# Nanobody variants against a CobQ/CobB/MinD/ParA domain protein

The target was a bacterial CobQ/CobB/MinD/ParA nucleotide binding domain-containing protein.

Target sequence: MKIAMAGKGGVGKTTLAGLLARTLAEEGYRVLAIDADPDANLASALPLDEDRRVTPLAARADLVDALSGRGGLPGGMMLLNPDIGAILPEIRQSWGGGHALLTLGWHKGGGQGCYCAENAVLKRVLSSVIPGATDAVVVDSEAGLEHLSRGTAAAVDAVLAVVQPGSRSVETAFAIRGLARDLGIRHVFPVLVGDRGDADLEAVQAALGDWPILARLPWDDSIRRADLDGRPPDIPESFRPALRRLVLSLACLCPMKGAP

Starting nanobody, numbered sequentially along the chain: QVQLQESGGGLVQPGGSLRLSCAASGFTFKNLVESWVRQAPGEGREWVSGIIDDGSRTDYADSVKGRFTIARDNVKNTLYLLMDSLKSDDTAVYYCAKLDFDSSPPSFQSEVSWGQGTQVTVSS

The two are predicted to dock like this:
Amino acid sequence: MKIAMAGKGGVGKTTLAGLLARTLAEEGYRVLAIDADPDANLASALPLDEDRRVTPLAARADLVDALSGRGGLPGGMMLLNPDIGAILPEIRQSWGGGHALLTLGWHKGGGQGCYCAENAVLKRVLSSVIPGATDAVVVDSEAGLEHLSRGTAAAVDAVLAVVQPGSRSVETAFAIRGLARDLGIRHVFPVLVGDRGDADLEAVQAALGDWPILARLPWDDSIRRADLDGRPPDIPESFRPALRRLVLSLACLCPMKGAP
Amino acid sequence: QVQLQESGGGLVQPGGSLRLSCAASGFTFKNLVESWVRQAPGEGREWVSGIIDDGSRTDYADSVKGRFTIARDNVKNTLYLLMDSLKSDDTAVYYCAKLDFDSSPPSFQSEVSWGQGTQVTVSS
């Protein structure tokens, strides 16, 4: 399964991406996490196996050229398998004793050529995943689906629009749904994060209308403290049923390839 | 509350056929997603097939495409998986799963209902 996280900056998108990736790992999935948001640090949300520096993919011009179709080399297909660590260990971080993290490393607001290359690279990453070597891919995207707007939609099975109490995150979620539908992604659901009770839930659901909330992760002091400290949180036991339900919901939806 | 009950599993020879059934009760919404998921010993869950809406949208994992058919009888409220040309790799516990969306207060959440599973064994 290939899941993209999207949402307004500061809504807990990267925290949810980390929690989802870790829960998929606990459920027996072999997981590739992709940090595609330069304002986020997905590495800080994952239990890294070693504290070693890796090169962001954007810093490897030879690989970027190959992946974007400028170089003639087929090696780009091999870079994106979690088991290719012997080939390209310098761009891959290992976590949770058998899972991988790739950091893309592009920055917002570089020339338009930077976004085109990033989109091409992410498309090749998602299309190059080898079945049986990687069971799940979790992408931590920028606030919108900028990485997917260039024909990568067929490589993503579902989009999770992260929302928190407040109308601006819901407005962003509707924009994400519209873009995902235009791209042919049919599974787009809001995930409510950081609510403080049923009044918040009711307000967010009222703003969403008939669009059902796929999962709800209430506000938690230990999660917020871990985020502030830049470390992976201990998963609260109260979150585990909701996280497992989220994984099972995604398993029911993926892969769905029916005609419209 | 939705309850799911699978049946129709058993021992079959390679190349054989089975029909799995999943009886469901307590439906509350029309926009259900229903699927078959399997788990072989010591492995993770593998999505097999899914059906959306009134049965007009179906999909299959590449490993079963052309061999398996998902169907739903809305009168009997029963989901089926018709399995043909069975292989040893199809040996697993098969679960039906229903993704139910509850947009009503106080829930406003999705739920996944699982059956107890039915064993399919393909052996010569």

All structures and effects on binding were computed predictions, not laboratory measurements.

## Mutant 1

Changing the binder's phenylalanine 108 to arginine, in CDR3, was predicted to be advantageous. The ring had rested against target Leu201, Glu202 and Gln205, whereas Arg108 made a backbone hydrogen bond to Gln205. A positive side chain may have suited this acidic neighbourhood, although no salt bridge appeared. The edit was carried forward.

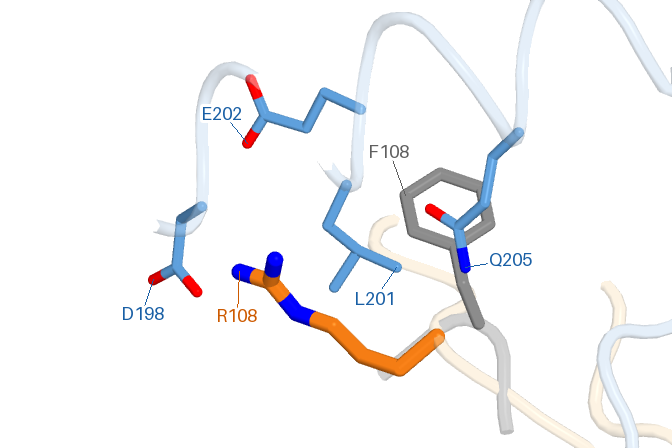
Phenylalanine 108 (gray) to arginine (orange), beside target Asp198, Leu201, Glu202 and Gln205 (blue). Each close-up shows one of several predicted models, with close polar atoms joined by dashes; a bond that most other predictions lack is treated as absent in the text.

## Mutant 2

Two CDR3 edits, alanine 97 to leucine and serine 110 to glutamine, were together predicted to be damaging. Position 97 still touched target Cys252, but position 110 exchanged its hydrogen bonds with the backbone of target Ile213 for one to Leu214, and the binder shifted. This mutant alone could not separate the edits, and neither was kept.

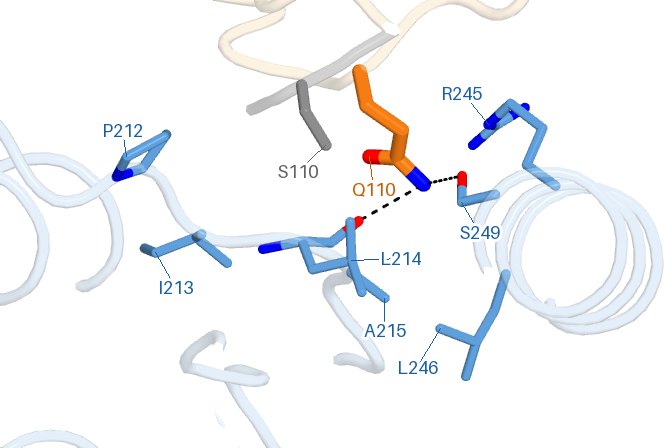
Serine 110 to glutamine, with target Pro212 through Ala215, Arg245 and Ser249.

## Mutant 3

On its own, alanine 97 to leucine was predicted to be tolerated, ranking about level with the best design so far. Leucine met target Cys252 as alanine had, though the binder moved. The previous loss therefore probably came from Gln110, alone or in combination. Ala97 stayed.

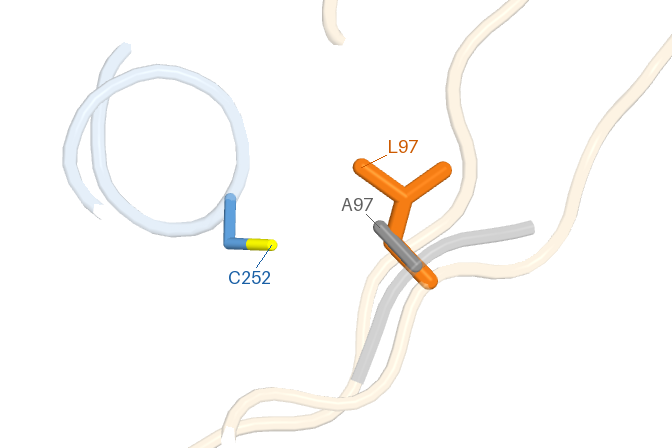
Alanine 97 to leucine, next to target Cys252.

## Mutant 4

Serine 110 to proline was predicted to be advantageous. The binder gave up serine's hydrogen bonds to target Ile213, and the proline ring settled against target Pro212 and Leu214. Elsewhere, binder Phe101 gained contact with target Phe189. Nonpolar packing and a stiffer CDR3 plausibly outweighed the lost bonds, and Pro110 joined Arg108 in the best design so far.

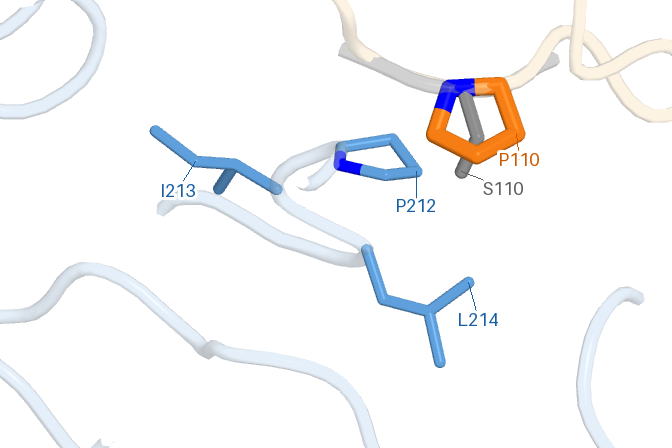
Serine 110 to proline, alongside target Pro212, Ile213 and Leu214.

## Mutant 5

The prediction for arginine 108 to tyrosine was strongly damaging. Arginine had by now lain against target Gln205, Asp210 and Pro212, with a backbone hydrogen bond to Gln205. Tyrosine kept only the packing against Gln205, and the displaced binder lost contacts with target Cys252. As in the first mutant, positive charge seemed preferable to an aromatic ring, so Arg108 remained.

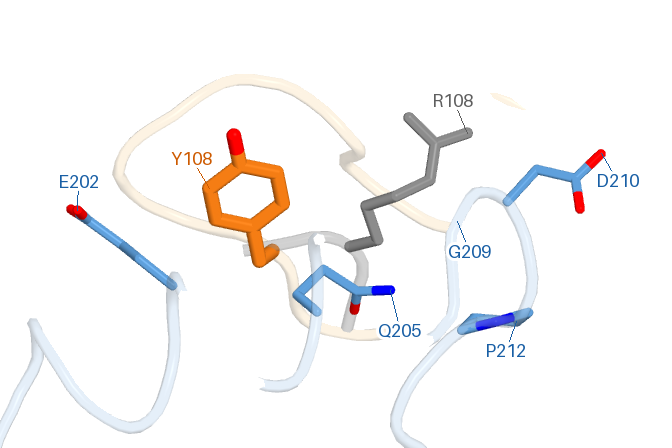
Arginine 108 to tyrosine, near target Glu202, Gln205, Asp210 and Pro212.

## Mutant 6

Serine 35 to tyrosine in CDR1, combined with phenylalanine 101 to tyrosine in CDR3, was predicted to be severely damaging. Position 35 still touched target Cys252 but lost its hydrogen bond to that backbone. In the altered pose, Tyr101 left target Phe189 and hydrogen-bonded to Gln205 and Ile213. Either bulk at 35 or polarity at 101 could have been responsible, and both edits were dropped.

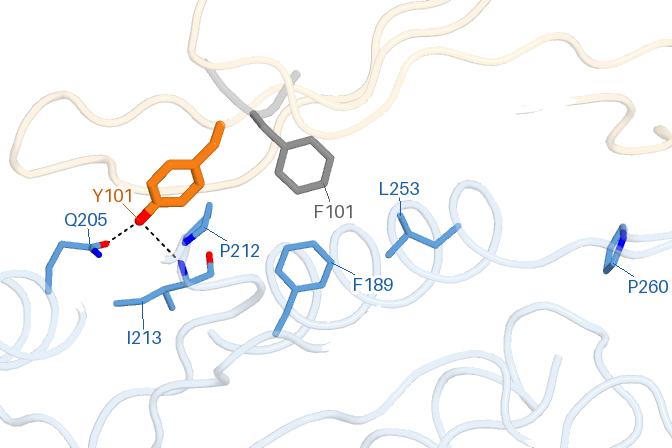
Phenylalanine 101 to tyrosine, among target Phe189, Gln205, Pro212, Ile213 and Leu253.

## Mutant 7

In CDR2, arginine 57 to leucine was predicted to be damaging. The edit replaced a like-charge approach to target Arg186 with packing, ordinarily a favorable exchange. However, the binder shifted, and its CDR3 lost contacts with target Phe189 and Arg245, which may have cost more than the local gain. Arg57 was retained.

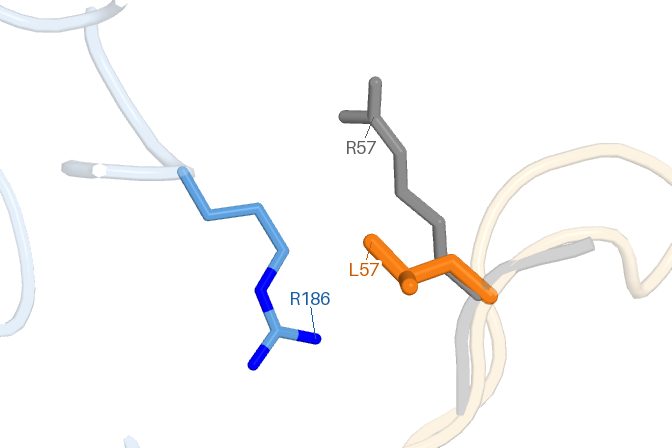
Arginine 57 to leucine beside target Arg186, with the earlier binder superimposed on the new pose.

## Mutant 8

Glycine 50 to aspartate and isoleucine 51 to leucine, both in CDR2, were jointly predicted to be highly damaging. Neither original residue had engaged the target consistently, nor did Leu51. Asp50 formed a hydrogen bond to target His187, but the repositioned binder lost packing against target Cys252 and Phe189, apparently a poor trade. The pair was discarded.

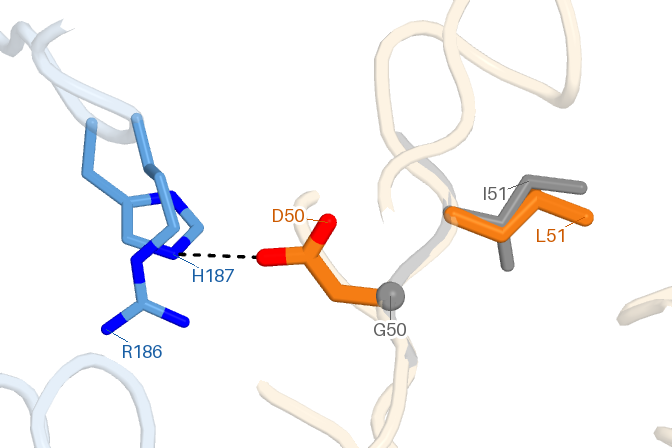
Glycine 50 to aspartate and isoleucine 51 to leucine near target Arg186 and His187, with the earlier binder overlaid on the new pose.

## Mutant 9

Isoleucine 52 to glycine, also in CDR2, was predicted to be damaging and was not kept. Neither residue made lasting contact with the target, so the contacts did not explain the result. Glycine may have loosened the loop.

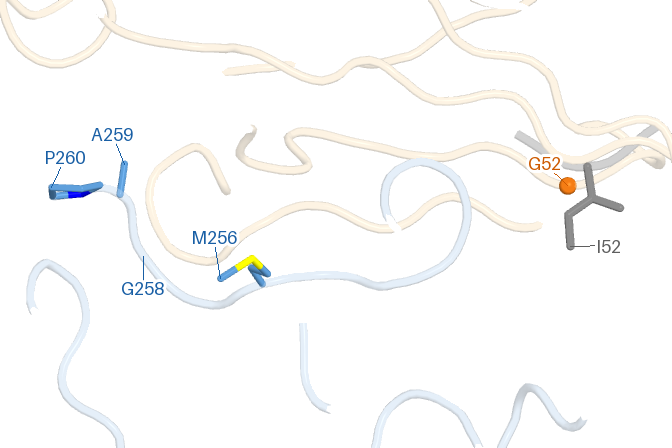
Isoleucine 52 to glycine, with target Met256, Gly258, Ala259 and Pro260.

## Mutant 10

Pairing serine 35 to threonine with arginine 108 to methionine had a strongly damaging predicted effect. The binder moved and both positions lost their hydrogen bonds, leaving Thr35 only grazing target Cys252 and Met108 scarcely reaching target Gln205. A new salt bridge from binder Asp59 to target Arg186 evidently did not compensate. Neither edit could be singled out, and neither was adopted.

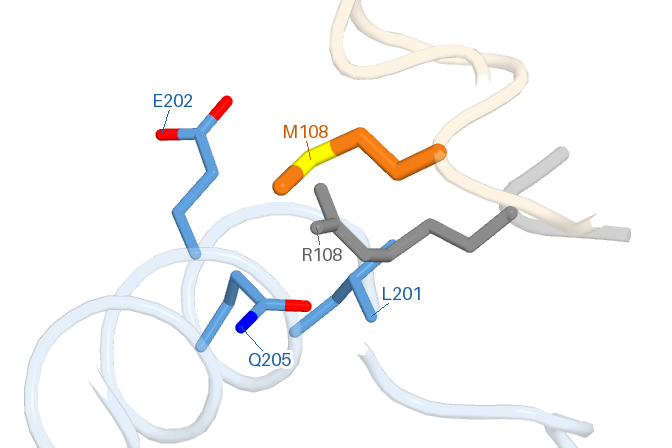
Arginine 108 to methionine near target Leu201, Glu202 and Gln205, with the earlier binder fitted onto the new pose.

## Mutant 11

Trimming lysine 98 to alanine in CDR3 was predicted to be damaging. Both residues only brushed target Cys252, but the pose changed, and binder Ser35 and Ala97 lost their packing against that cysteine. Lys98 may have supported the loop's shape, and it was left in place.

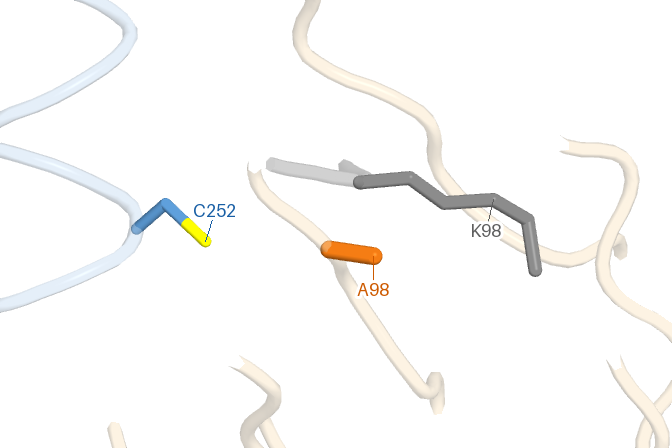
Lysine 98 to alanine, near target Cys252.

## Mutant 12

Leucine 99 to isoleucine and arginine 108 to lysine, both in CDR3, were together predicted to be advantageous. Ile99 kept leucine's contacts with target Ser249 and Leu253 and added Cys252. Lys108 preserved the positive charge but had no persistent partner. New backbone hydrogen bonds linked binder Arg45 to target Tyr29 and binder Pro110 to target Arg245. Isoleucine's branching may have fitted the target helix better, but neither edit was tested alone. Both were carried forward.

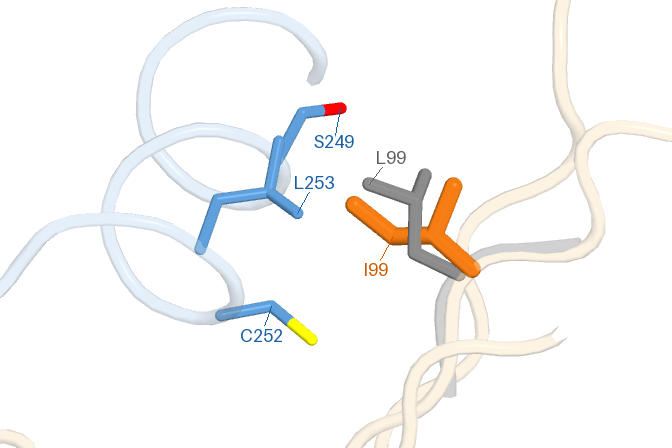
Leucine 99 to isoleucine, facing target Ser249, Cys252 and Leu253.

## Mutant 13

Glutamine 109 to glycine, in CDR3, was predicted to be severely damaging. Glutamine had leaned on target Arg245, while glycine held no stable contact. The binder also shifted, breaking its framework hydrogen bonds to target Gly28 and Tyr29. Lost packing and added flexibility could both have contributed, and Gln109 stayed.

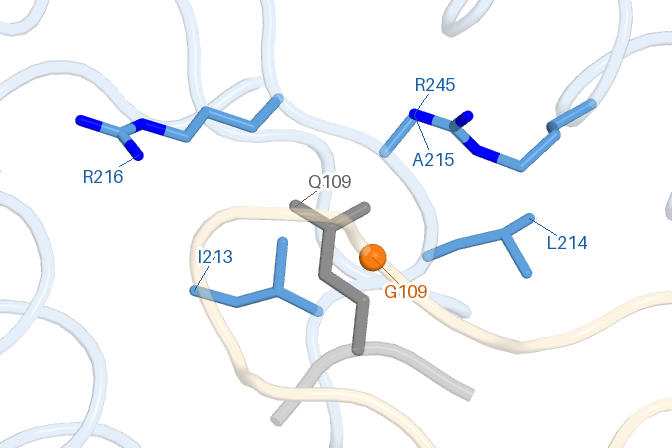
Glutamine 109 to glycine, with target Ile213 through Arg216 and Arg245.

## Mutant 14

For glutamine 109 to tryptophan, the prediction was strongly damaging. The large ring reached target Leu201, Ala215 and Arg216 in place of Arg245, and binder Pro110 lost its hydrogen bond to that arginine. Both replacements at 109 had thus given up target Arg245, suggesting that this contact mattered more than added surface. The edit was rejected.

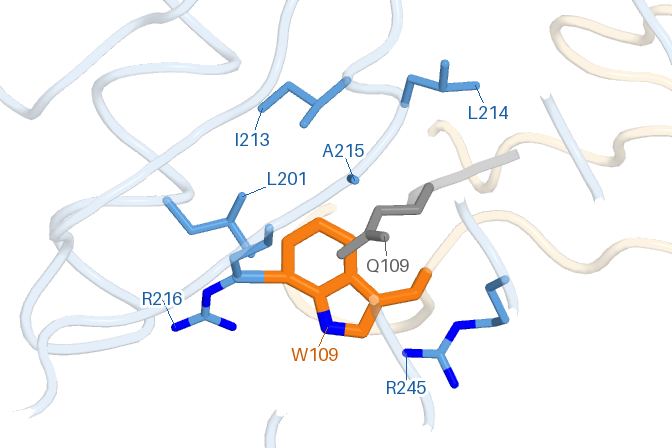
Glutamine 109 to tryptophan, among target Leu201, Ala215, Arg216 and Arg245.

## Mutant 15

The CDR1 edit valine 33 to tyrosine was predicted to be damaging. Tyrosine preserved valine's contact with target Leu253 and added His187, so the contacts offered no clear reason for the loss. Val33 was retained.

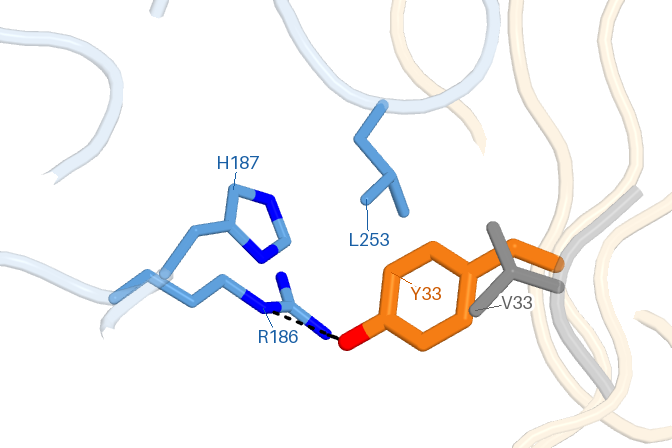
Valine 33 to tyrosine, beside target Arg186, His187 and Leu253.

## Mutant 16

Serine 107 to proline with glutamate 111 to aspartate, both in CDR3, was predicted to be tolerated, with essentially no change. Serine had only skimmed target Leu201, whereas proline lay against Gln205, Gly209, Asp210 and Pro212. Asp111 turned a glancing contact with target Arg245 into a salt bridge. Binder Trp114, however, lost contact with target Cys252, perhaps offsetting these gains. The pair was not carried forward.

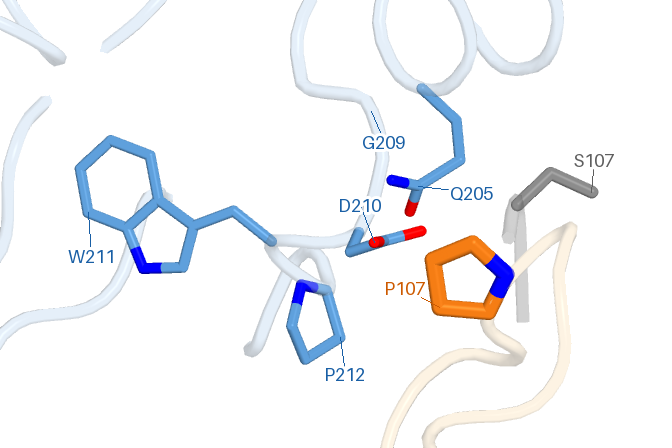
Serine 107 to proline near target Gln205 and Gly209 through Pro212, with the earlier binder overlaid on the new pose.

## What the predictions favored

The best design overall was mutant 12, which differed from the start by Ile99, Lys108 and Pro110. It ranked far above the starting nanobody, and its interface was predicted with confidence.

Final sequence: QVQLQESGGGLVQPGGSLRLSCAASGFTFKNLVESWVRQAPGEGREWVSGIIDDGSRTDYADSVKGRFTIARDNVKNTLYLLMDSLKSDDTAVYYCAKIDFDSSPPSKQPEVSWGQGTQVTVSS

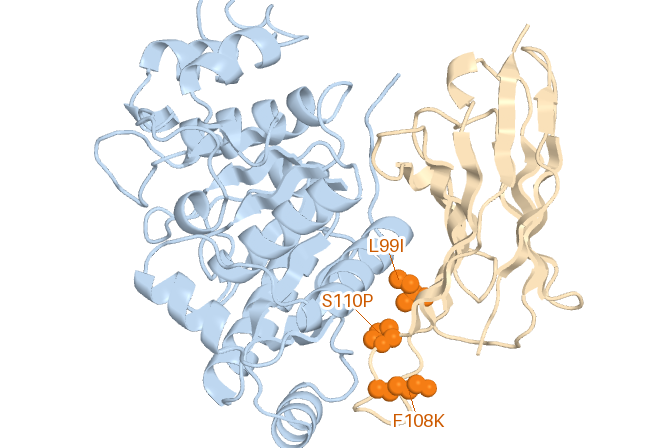
The whole final complex, with the target pale blue, the binder pale orange and side chains differing from the start as orange spheres.

The predictions favored a binder that covered the target helix from Arg245 to Leu253 with mostly nonpolar side chains. Binder Ala97, Ile99 and Trp114 gathered around target Cys252, while Ser35 and Trp47 hydrogen-bonded to its backbone. Compact Val33 and aromatic Phe101 of the binder covered target Leu253, and Phe101 also reached target Phe189. Framework Gly44 and Arg45 added backbone hydrogen bonds to target Gly28 and Tyr29.

Further along CDR3, the preferred pattern was a positive side chain at 108, glutamine at 109 against target Arg245, and proline at 110 against target Pro212. Binder Ile52, Arg57 and Lys98 were worth keeping despite little favorable direct contact.

The predictions disfavored aromatic rings at binder positions 33, 108 and 109, and glycine at 52 or 109. Replacements of Ser35, Gly50, Ile51 and Phe101 also fared poorly, though they were tested only in pairs. Extra contacts with target Arg186 or His187 brought no predicted benefit, and every mutant that shifted the pose failed to improve on the best design so far.